The binder covers a largely helical surface of its target, a FecR/PupR family sigma factor regulator from Pseudomonas aeruginosa. Leucines, alanines, an isoleucine and a tryptophan make up a hydrophobic patch, with charged and polar side chains around it.

Target sequence: MNSPQEQQQIRQQGAEWAIRLDGGDLDRSRREALDGWLAADPRHPAALALAQRTWKQLGSLAEPRTMVQTPASGGCSSR

The starting design is a 79-residue minibinder that meets this patch mainly through its second and third helices.

Starting sequence: MFLKHLALRRHAREISRETRIEMLIVIMENSDKVERKAAKLGGGSAAILEIASDIIDYYLEMAEQGRPDVEEIFLEVLN

Structure prediction before any mutation:
């Protein structure tokens, strides 16, 4: 059985990765570190996925406007 | 559900990146309890995100009152 402390550490690591990925900085070295972390434990991909979705939900409550591509003007995002 | 009042408010711009990170970590640390509550609400990842949205809504309400305690808010939503 997995220990509760181990599960908490996995979830904390997933949250840290989700925050880094939100920063948009995904050079080769960070990509390899992420892939290694994801491969190290089958619980890690689920923790990352949950963290990324939760992070997005937290941001959407603070969202002043949409950040997606505009549908009518030809697909360039503003600012 | 009292969340309808929070859906009308757009004060969420005051959630700092630091607070958003803190909320993410607390949610991820308690993901077992979140999954159990989500199962009672119908299960799946959408239910987990709904619980995260409830926690965010409680945080925003407490912040308007000047009393944001993320851990207390999290326990309130899960219990």
């Amino acid at each position: 059985m997995n220990s509760p402390q181990e599960q908490q550490q996995i979830r904390q690591q997933g949250a840290e990765w989700a925050i880094r990925l939100d920063g948009g900085d995904l050079d080769r070295s960070r990509r390899e570190a992420l892939d290694g972390w994801l491969a190290a434990d089958p619980r890690h991909p689920a923790a990352l996925a949950l963290a990324q979705r939760t992070w997005k939900q937290l941001g959407s409550l603070a969202e002043p406007r949409t950040m997606v591509q505009t549908p009518a003007s030809g697909g360039c995002s503003s600012r | 559900m009292f969340l309808k009042h929070l859906a009308l408010r757009r004060h969420a711009r005051e959630i700092s990146r630091e607070t958003r990170i803190e909320m993410l970590i607390v949610i991820m640390e308690n993901s077992d309890k979140v999954e159990r509550k989500a199962a009672k609400l119908g299960g799946g990842s959408a239910a987990i995100l709904e619980i995260a949205s409830d926690i965010i809504d409680y945080y925003l309400e407490m912040a308007e009152q000047g009393r944001p305690d993320v851990e207390e808010i999290f326990l309130e939503v899960l219990n």

All structures and binding changes here come from computer prediction rather than laboratory measurement. Each mutant is built on, and compared with, the best design so far, called the baseline.

## Positions 57 and 60

What does Asp57Val + Leu60Val do in the binder's third helix? Predicted binding is reduced. Neither original residue touches the target consistently, and the mutant cannot be placed reliably, so contacts offer no explanation. Valine's poor fit in helices may contribute.

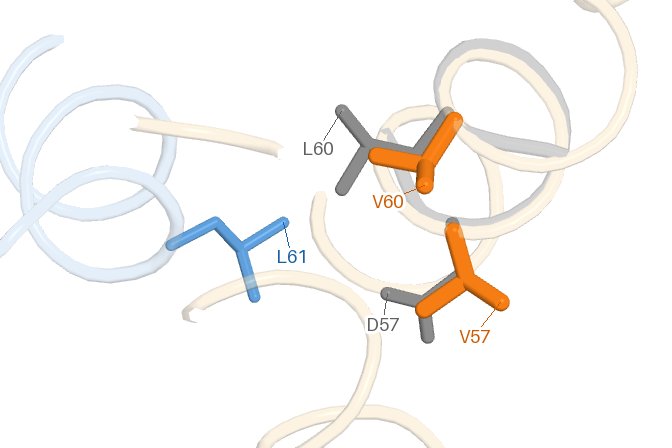
Asp57Val + Leu60Val is overlaid on the baseline pose near target Leu61, with old side chains gray, new ones orange and target residues blue. Each close-up shows one of several predicted models, with close polar atoms joined by dashes; the text follows the consensus of the predictions, so the two can differ.

## Positions 28 and 56

How does Met28Asp + Ile56Val fare? It is expected to reduce affinity, and its binding geometry is uncertain. In helix 2, binder Met28 lies against target Arg11, Ala15, Ala47, Leu50 and Ala51, while binder Ile56 meets target Leu58 and Leu61. Burying a charge in methionine's mostly nonpolar site is probably costly, though the shorter valine could also matter.

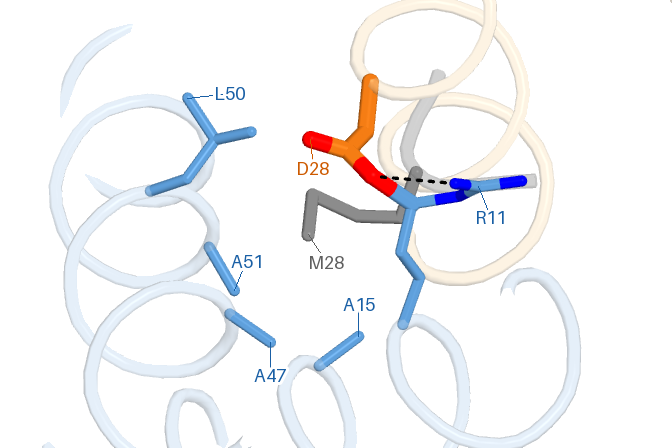
Met28Asp is shown with target Arg11, Ala15, Ala47, Leu50 and Ala51.

## A pair of tyrosines

What happens with Leu24Tyr + Asp57Tyr? Predicted binding drops, and no dependable complex emerges. Binder Leu24, in helix 2, nestles among target Ala15, Ile19, Ala51, Thr54 and Trp55. Tyrosine may be too bulky there, but its effect cannot be separated from the other substitution.

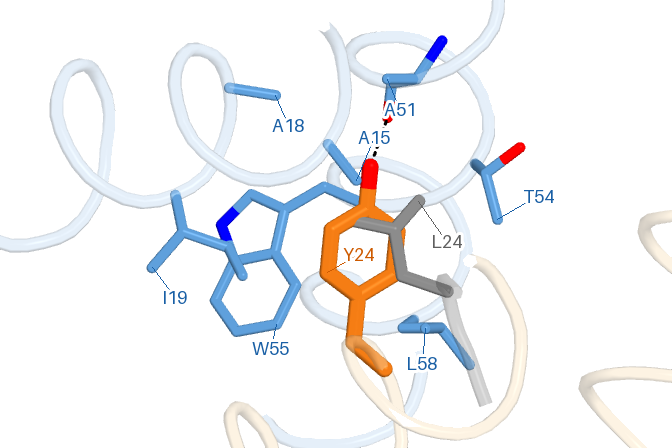
Leu24Tyr appears among target residues including Ala15, Ile19 and Trp55.

## A ring at position 49

Does Leu49Tyr make a difference? Predicted binding is essentially unchanged. This helix 3 side chain trades target Arg53 for Leu61, while binder Ser31 stops resting against target Arg11. The contacts seem to be rearranged without net benefit, and leucine stays.

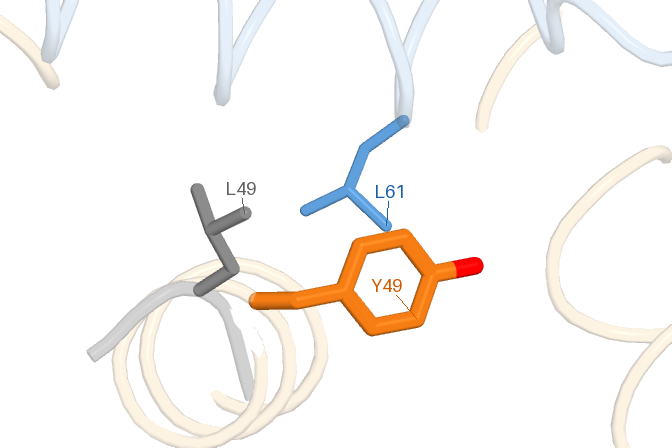
Leu49Tyr is shown beside target Leu61, with the old binder overlaid on the new pose.

## Along helix 2

What about Leu24Tyr + Ser31Gln + Asp32Glu? The combination is expected to reduce affinity, and it leaves the binder's placement unresolved. In the baseline, binder Ser31 hydrogen-bonds to target Arg11, and binder Asp32 forms a salt bridge with it. Lengthening both could disturb that arrangement, although the recurrence of Leu24Tyr makes crowding a natural suspect.

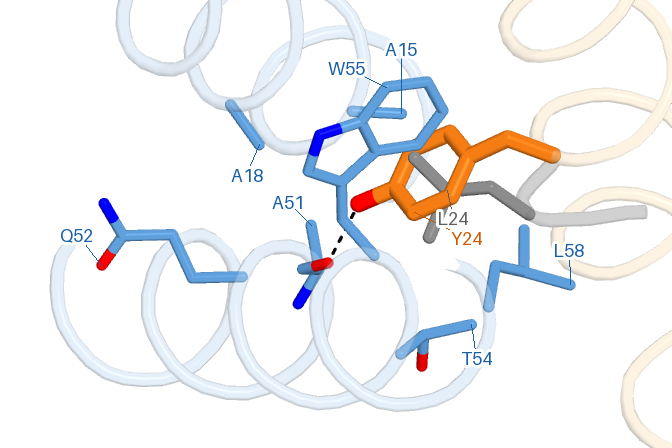
Leu24Tyr is drawn with target residues including Ala15, Ala51, Thr54 and Trp55.

## Serine at position 24

How does Leu24Ser behave on its own? Predicted binding is reduced, with no trustworthy model of the complex. Small, polar serine presumably cannot fill the hydrophobic space that leucine occupies beside target Ile19 and Trp55. Here the loss belongs to binder position 24 alone.

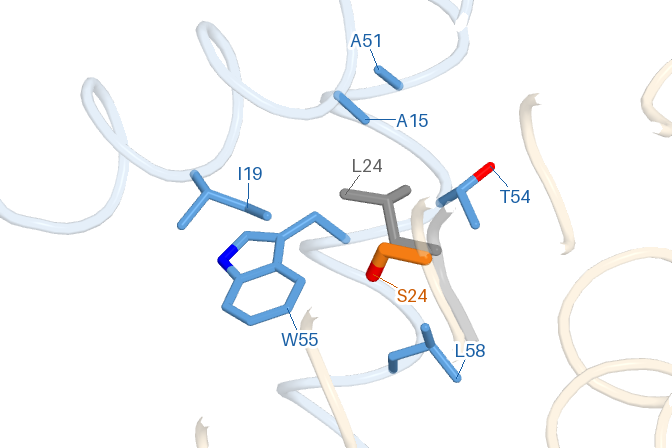
Leu24Ser sits among target Ala15, Ile19, Ala51, Thr54, Trp55 and Leu58.

## Valine at position 17

What follows from Arg17Val in helix 2? Predicted binding holds about level. Arginine forms a salt bridge with target Asp22 and leans on Trp55, whereas valine only grazes target Ile19 and Arg20.

The binder shifts, and its own Arg20 loses a hydrogen bond to the target Trp55 backbone, along with contacts to Leu58 and Gly59. New packing may compensate: binder Arg9, Arg20 and Ile21 reach target Ala62, Ile19 and Glu16, respectively. The starting design remains the baseline.

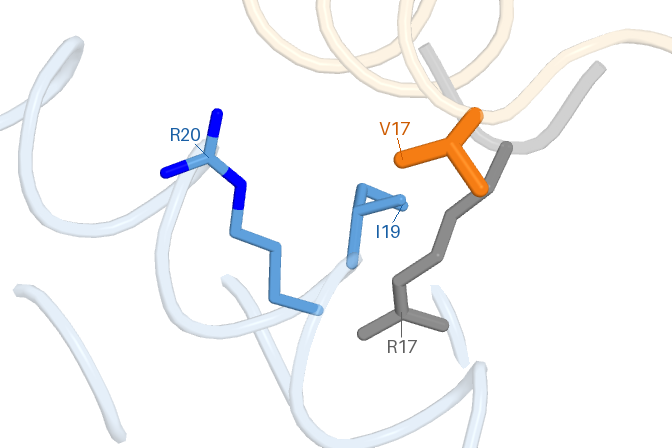
Arg17Val is shown near target Ile19 and Arg20, with the old binder overlaid on the new pose.

## Positions 29 and 52

Where does Glu29Lys + Ala52Ile lead? Predicted binding is greatly improved, and this becomes the baseline. In helix 3, binder Ala52 hardly reaches target Thr54, but isoleucine settles against target Gln57, Leu58 and Leu61. Binder Ile56 also gains target Ala62.

Binder position 29 exchanges a hydrogen bond to target Gln12 for a backbone-mediated one with target Gln8. Fuller hydrophobic packing is a plausible reason for the gain, but either substitution could contribute.

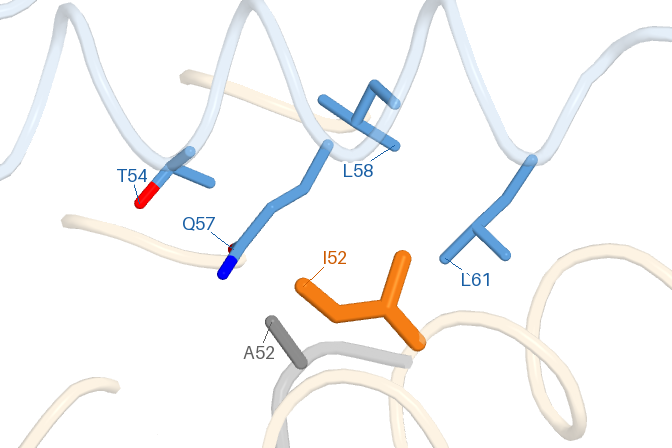
Ala52Ile is shown with target Thr54, Gln57, Leu58 and Leu61.

## Positions 10, 15 and 29

What is the effect of Arg10Pro + Ile15Ala + Lys29Glu? Expected affinity falls. Trimming the binder's loop residue Ile15 removes its contact with target Ala62, while binder Glu29 recovers the hydrogen bond to target Gln12. The binder moves, and its Ile52 leaves target Leu58 and Leu61. Binder position 10 has no stable contact either way, though proline could disrupt helix 1.

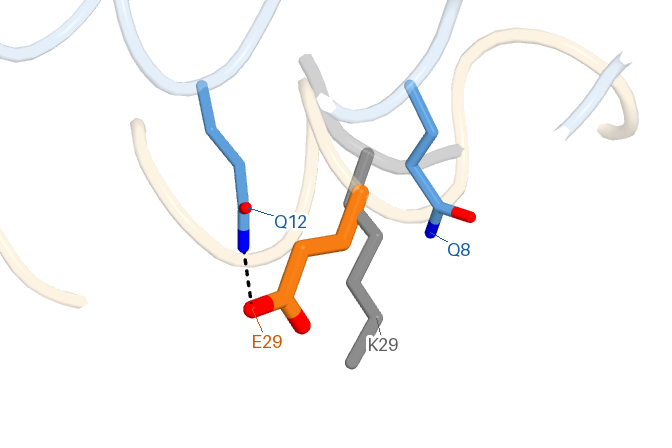
Lys29Glu appears beside target Gln8 and Gln12.

## The loop and position 31

How does Ala12Arg + Glu14Phe + Ser31Gln compare? It is expected to enhance affinity, and all three substitutions carry forward. Binder Gln31 gives up serine's hydrogen bond to target Arg11 but lies against both Arg11 and Leu50. Binder Ile25 gains a backbone hydrogen bond with target Gln12, while binder Ile56 loses target Leu58. The two loop positions have little or no target contact, which hints at position 31 without isolating it.

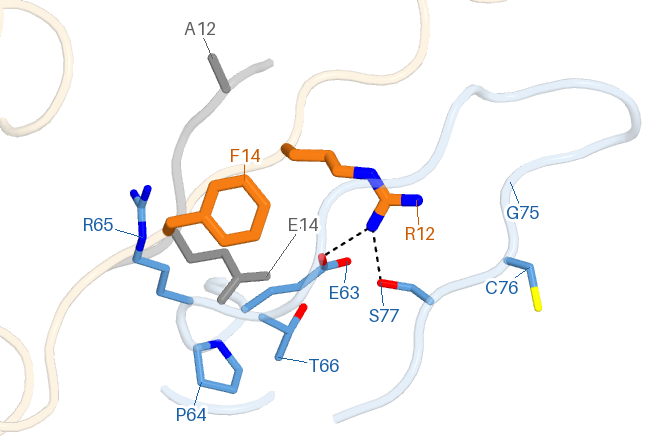
Ala12Arg + Glu14Phe is drawn with target residues including Glu63, Pro64 and Arg65, with the old binder overlaid on the new pose.

## Positions 25 and 74

What comes of Ile25Lys + Phe74Val? Predicted binding is improved, giving a new baseline. Binder position 25 keeps its backbone hydrogen bond with target Gln12, and position 74, in helix 4, makes no lasting contact before or after. The benefit may be indirect, since binder Asp32 regains its salt bridge with target Arg11 and binder Ile56 returns to target Leu58.

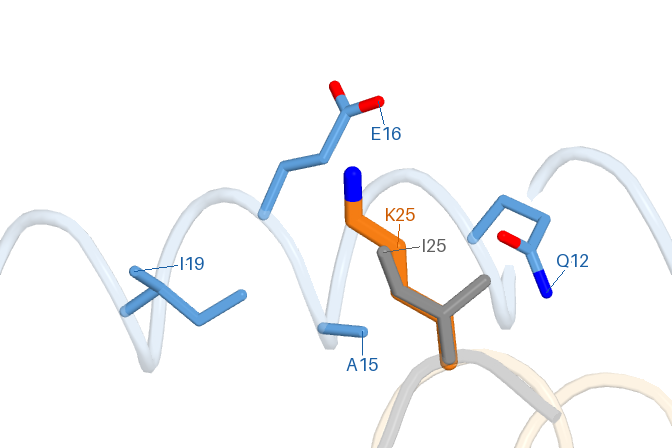
Ile25Lys is shown with target Gln12, Ala15, Glu16 and Ile19.

## Positions 11, 45 and 48

Does His11Tyr + Ser45Glu + Ile48Tyr change the picture? Predicted binding stays about the same, so the baseline stands. Binder Ile48 only brushes target Gln57, whereas tyrosine contacts target Arg53, Thr54 and Gln57 and hydrogen-bonds to Thr54. Binder Glu45 adds marginal contact. Losses may offset these gains: binder position 11 releases target Thr66, and the salt bridge to target Arg11 disappears.

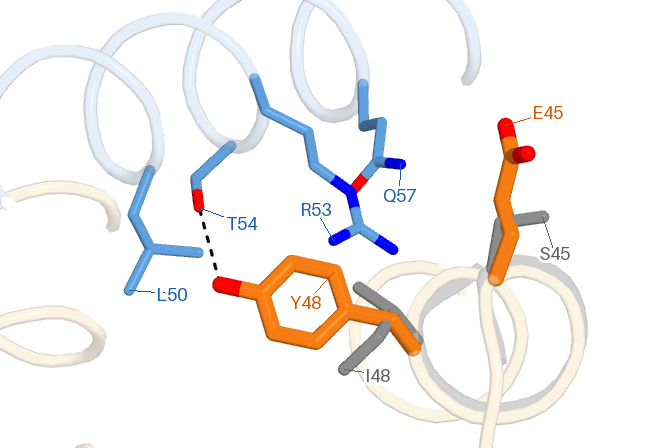
Ser45Glu + Ile48Tyr appears with target Leu50, Arg53, Thr54 and Gln57.

## Positions 11, 31 and 52

And His11Arg + Gln31Leu + Ile52Met? Expected affinity is roughly unchanged, and none is kept. Binder Leu31 retains glutamine's partners, target Arg11 and Leu50, while binder position 11 loses target Thr66. Binder Met52 meets target Thr54 instead of Gln57, Leu58 and Leu61. The contacts do not explain why those losses are tolerated.

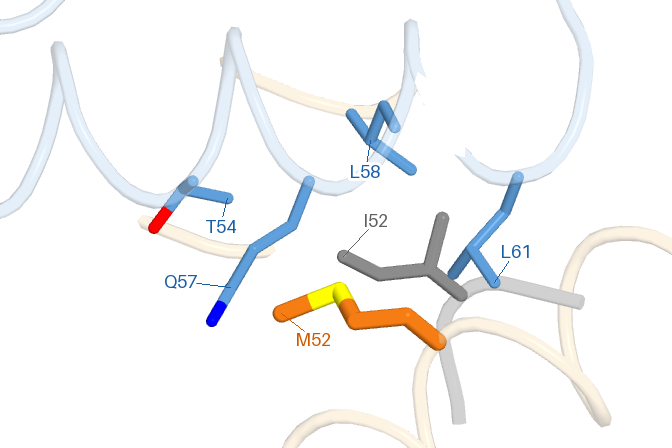
Ile52Met is drawn with target Thr54, Gln57, Leu58 and Leu61.

## Leucine in the loop

What does Phe14Leu do? It leaves predicted binding much as it was, and phenylalanine stays. The ring rests on target Pro64, whereas leucine only skims Pro64 and Ala62. Binder Lys29 loses its packing against target Gln8, and binder Asp32 its salt bridge, suggesting that these contacts are not decisive.

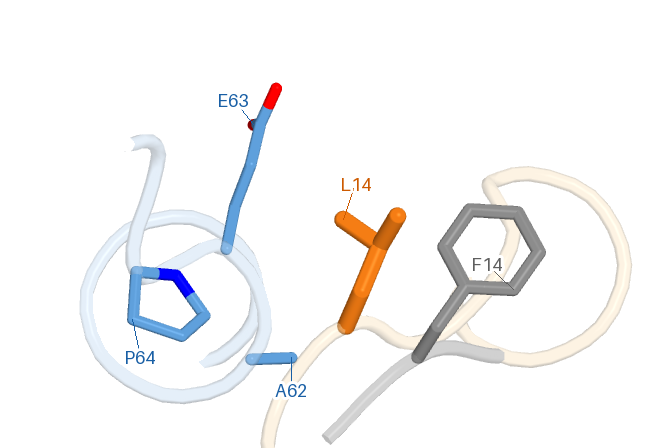
Phe14Leu is shown near target Ala62, Glu63 and Pro64.

## A ring at position 31

How does Gln31Tyr fare? This substitution is expected to enhance affinity, and it joins the baseline. Its partners are still target Arg11 and Leu50, but a broad aromatic ring may cover them better than glutamine or leucine does. Nearby, binder Met28 takes over from Ile27 in touching target Thr54, and binder Lys29 gains a backbone hydrogen bond with target Gln8.

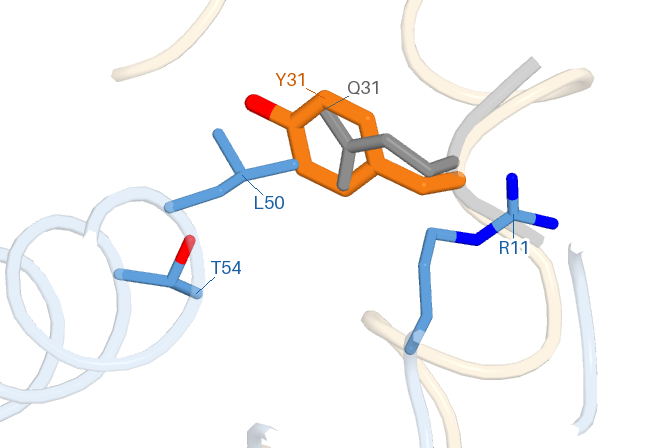
Gln31Tyr appears with target Arg11, Leu50 and Thr54.

## Charges at positions 17 and 49

What happens with Arg17Glu + Leu49Lys? Predicted binding is reduced. Binder Glu17 loses the salt bridge to target Asp22 and scarcely reaches Trp55, while binder Lys49 gives up most of leucine's packing against target Gln57 and Leu61. Binder Arg13 and Arg20 also lose hydrogen bonds to the target backbone. Since valine is tolerated at position 17 in the starting design, charge repulsion or the lysine is a likelier cause than the missing bridge alone.

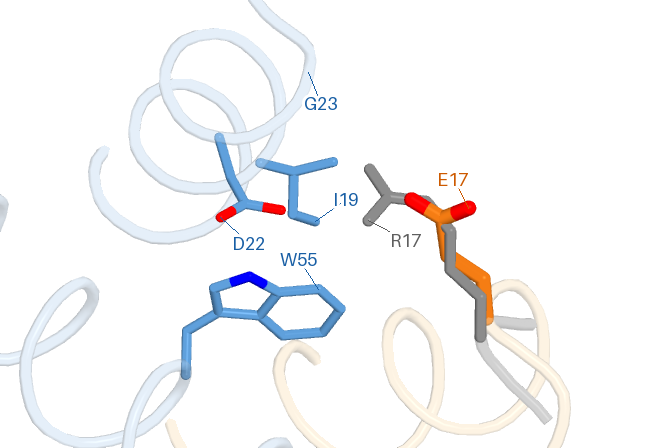
Arg17Glu is shown with target Ile19, Asp22, Gly23 and Trp55.

## Positions 20, 27 and 29

How does Arg20Asn + Ile27Asn + Lys29Tyr compare? It is expected to reduce affinity. Binder Asn20 still touches target Trp55 but lacks arginine's hydrogen bond to that backbone and its reach to Leu58 and Gly59. Binder Asn27 also loses target Leu58. Binder Tyr29 keeps target Gln8 and adds Gln12, apparently too little to make up for the lost coverage.

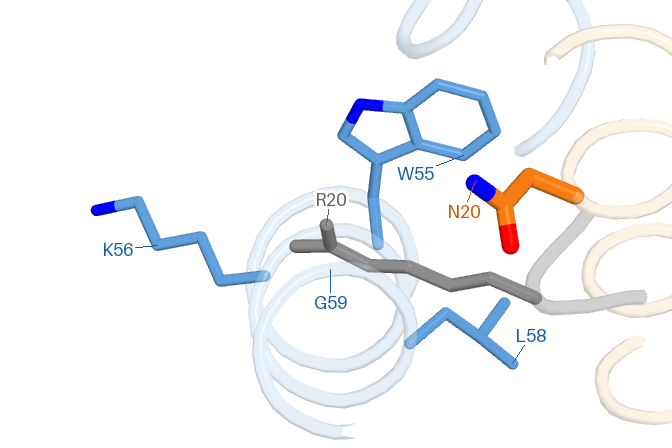
Arg20Asn is drawn with target Trp55, Lys56, Leu58 and Gly59.

## What the predictions favor

The best design carries Ala12Arg + Glu14Phe + Ile25Lys + Glu29Lys + Ser31Tyr + Ala52Ile + Phe74Val. Its predicted binding is greatly improved over the start, and its interface is modelled with confidence.

Final sequence: MFLKHLALRRHRRFISRETRIEMLKVIMKNYDKVERKAAKLGGGSAAILEIISDIIDYYLEMAEQGRPDVEEIVLEVLN

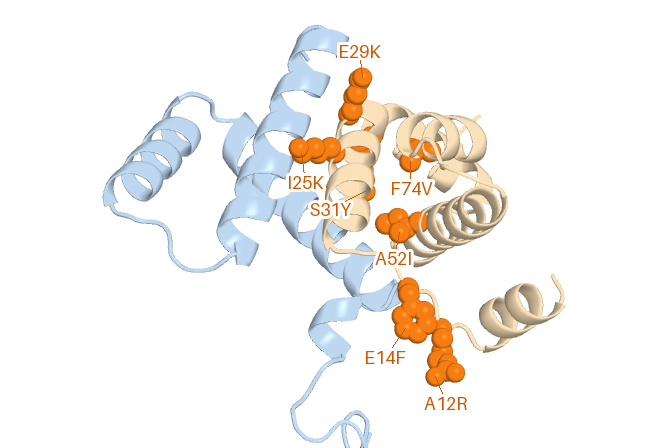
The final complex shows the target in pale blue and the binder in pale orange, with side chains that differ from the start as orange spheres.

The predictions favor a hydrophobic stripe along binder helix 2, where Ile21, Met23, Leu24, Ile27 and Met28 cover the patch around target Ala15, Ile19, Trp55 and Leu58. Helix 3 extends it with sizeable nonpolar side chains at positions 49, 52 and 56, around target Leu58 and Leu61.

At the rim, they favor tyrosine at binder position 31, against target Arg11 and Leu50. The best design also keeps the long binder Arg20, which reaches the target Trp55 backbone. Salt bridges from binder Arg17 and Asp32 suit the target's charges, though each can disappear without a net predicted cost.

The clearest thing to avoid is a small polar residue in place of binder Leu24. Combined substitutions also argue, less directly, against tyrosine there, negative charge at positions 17 and 28, lysine at 49, and short polar side chains at 20 and 27.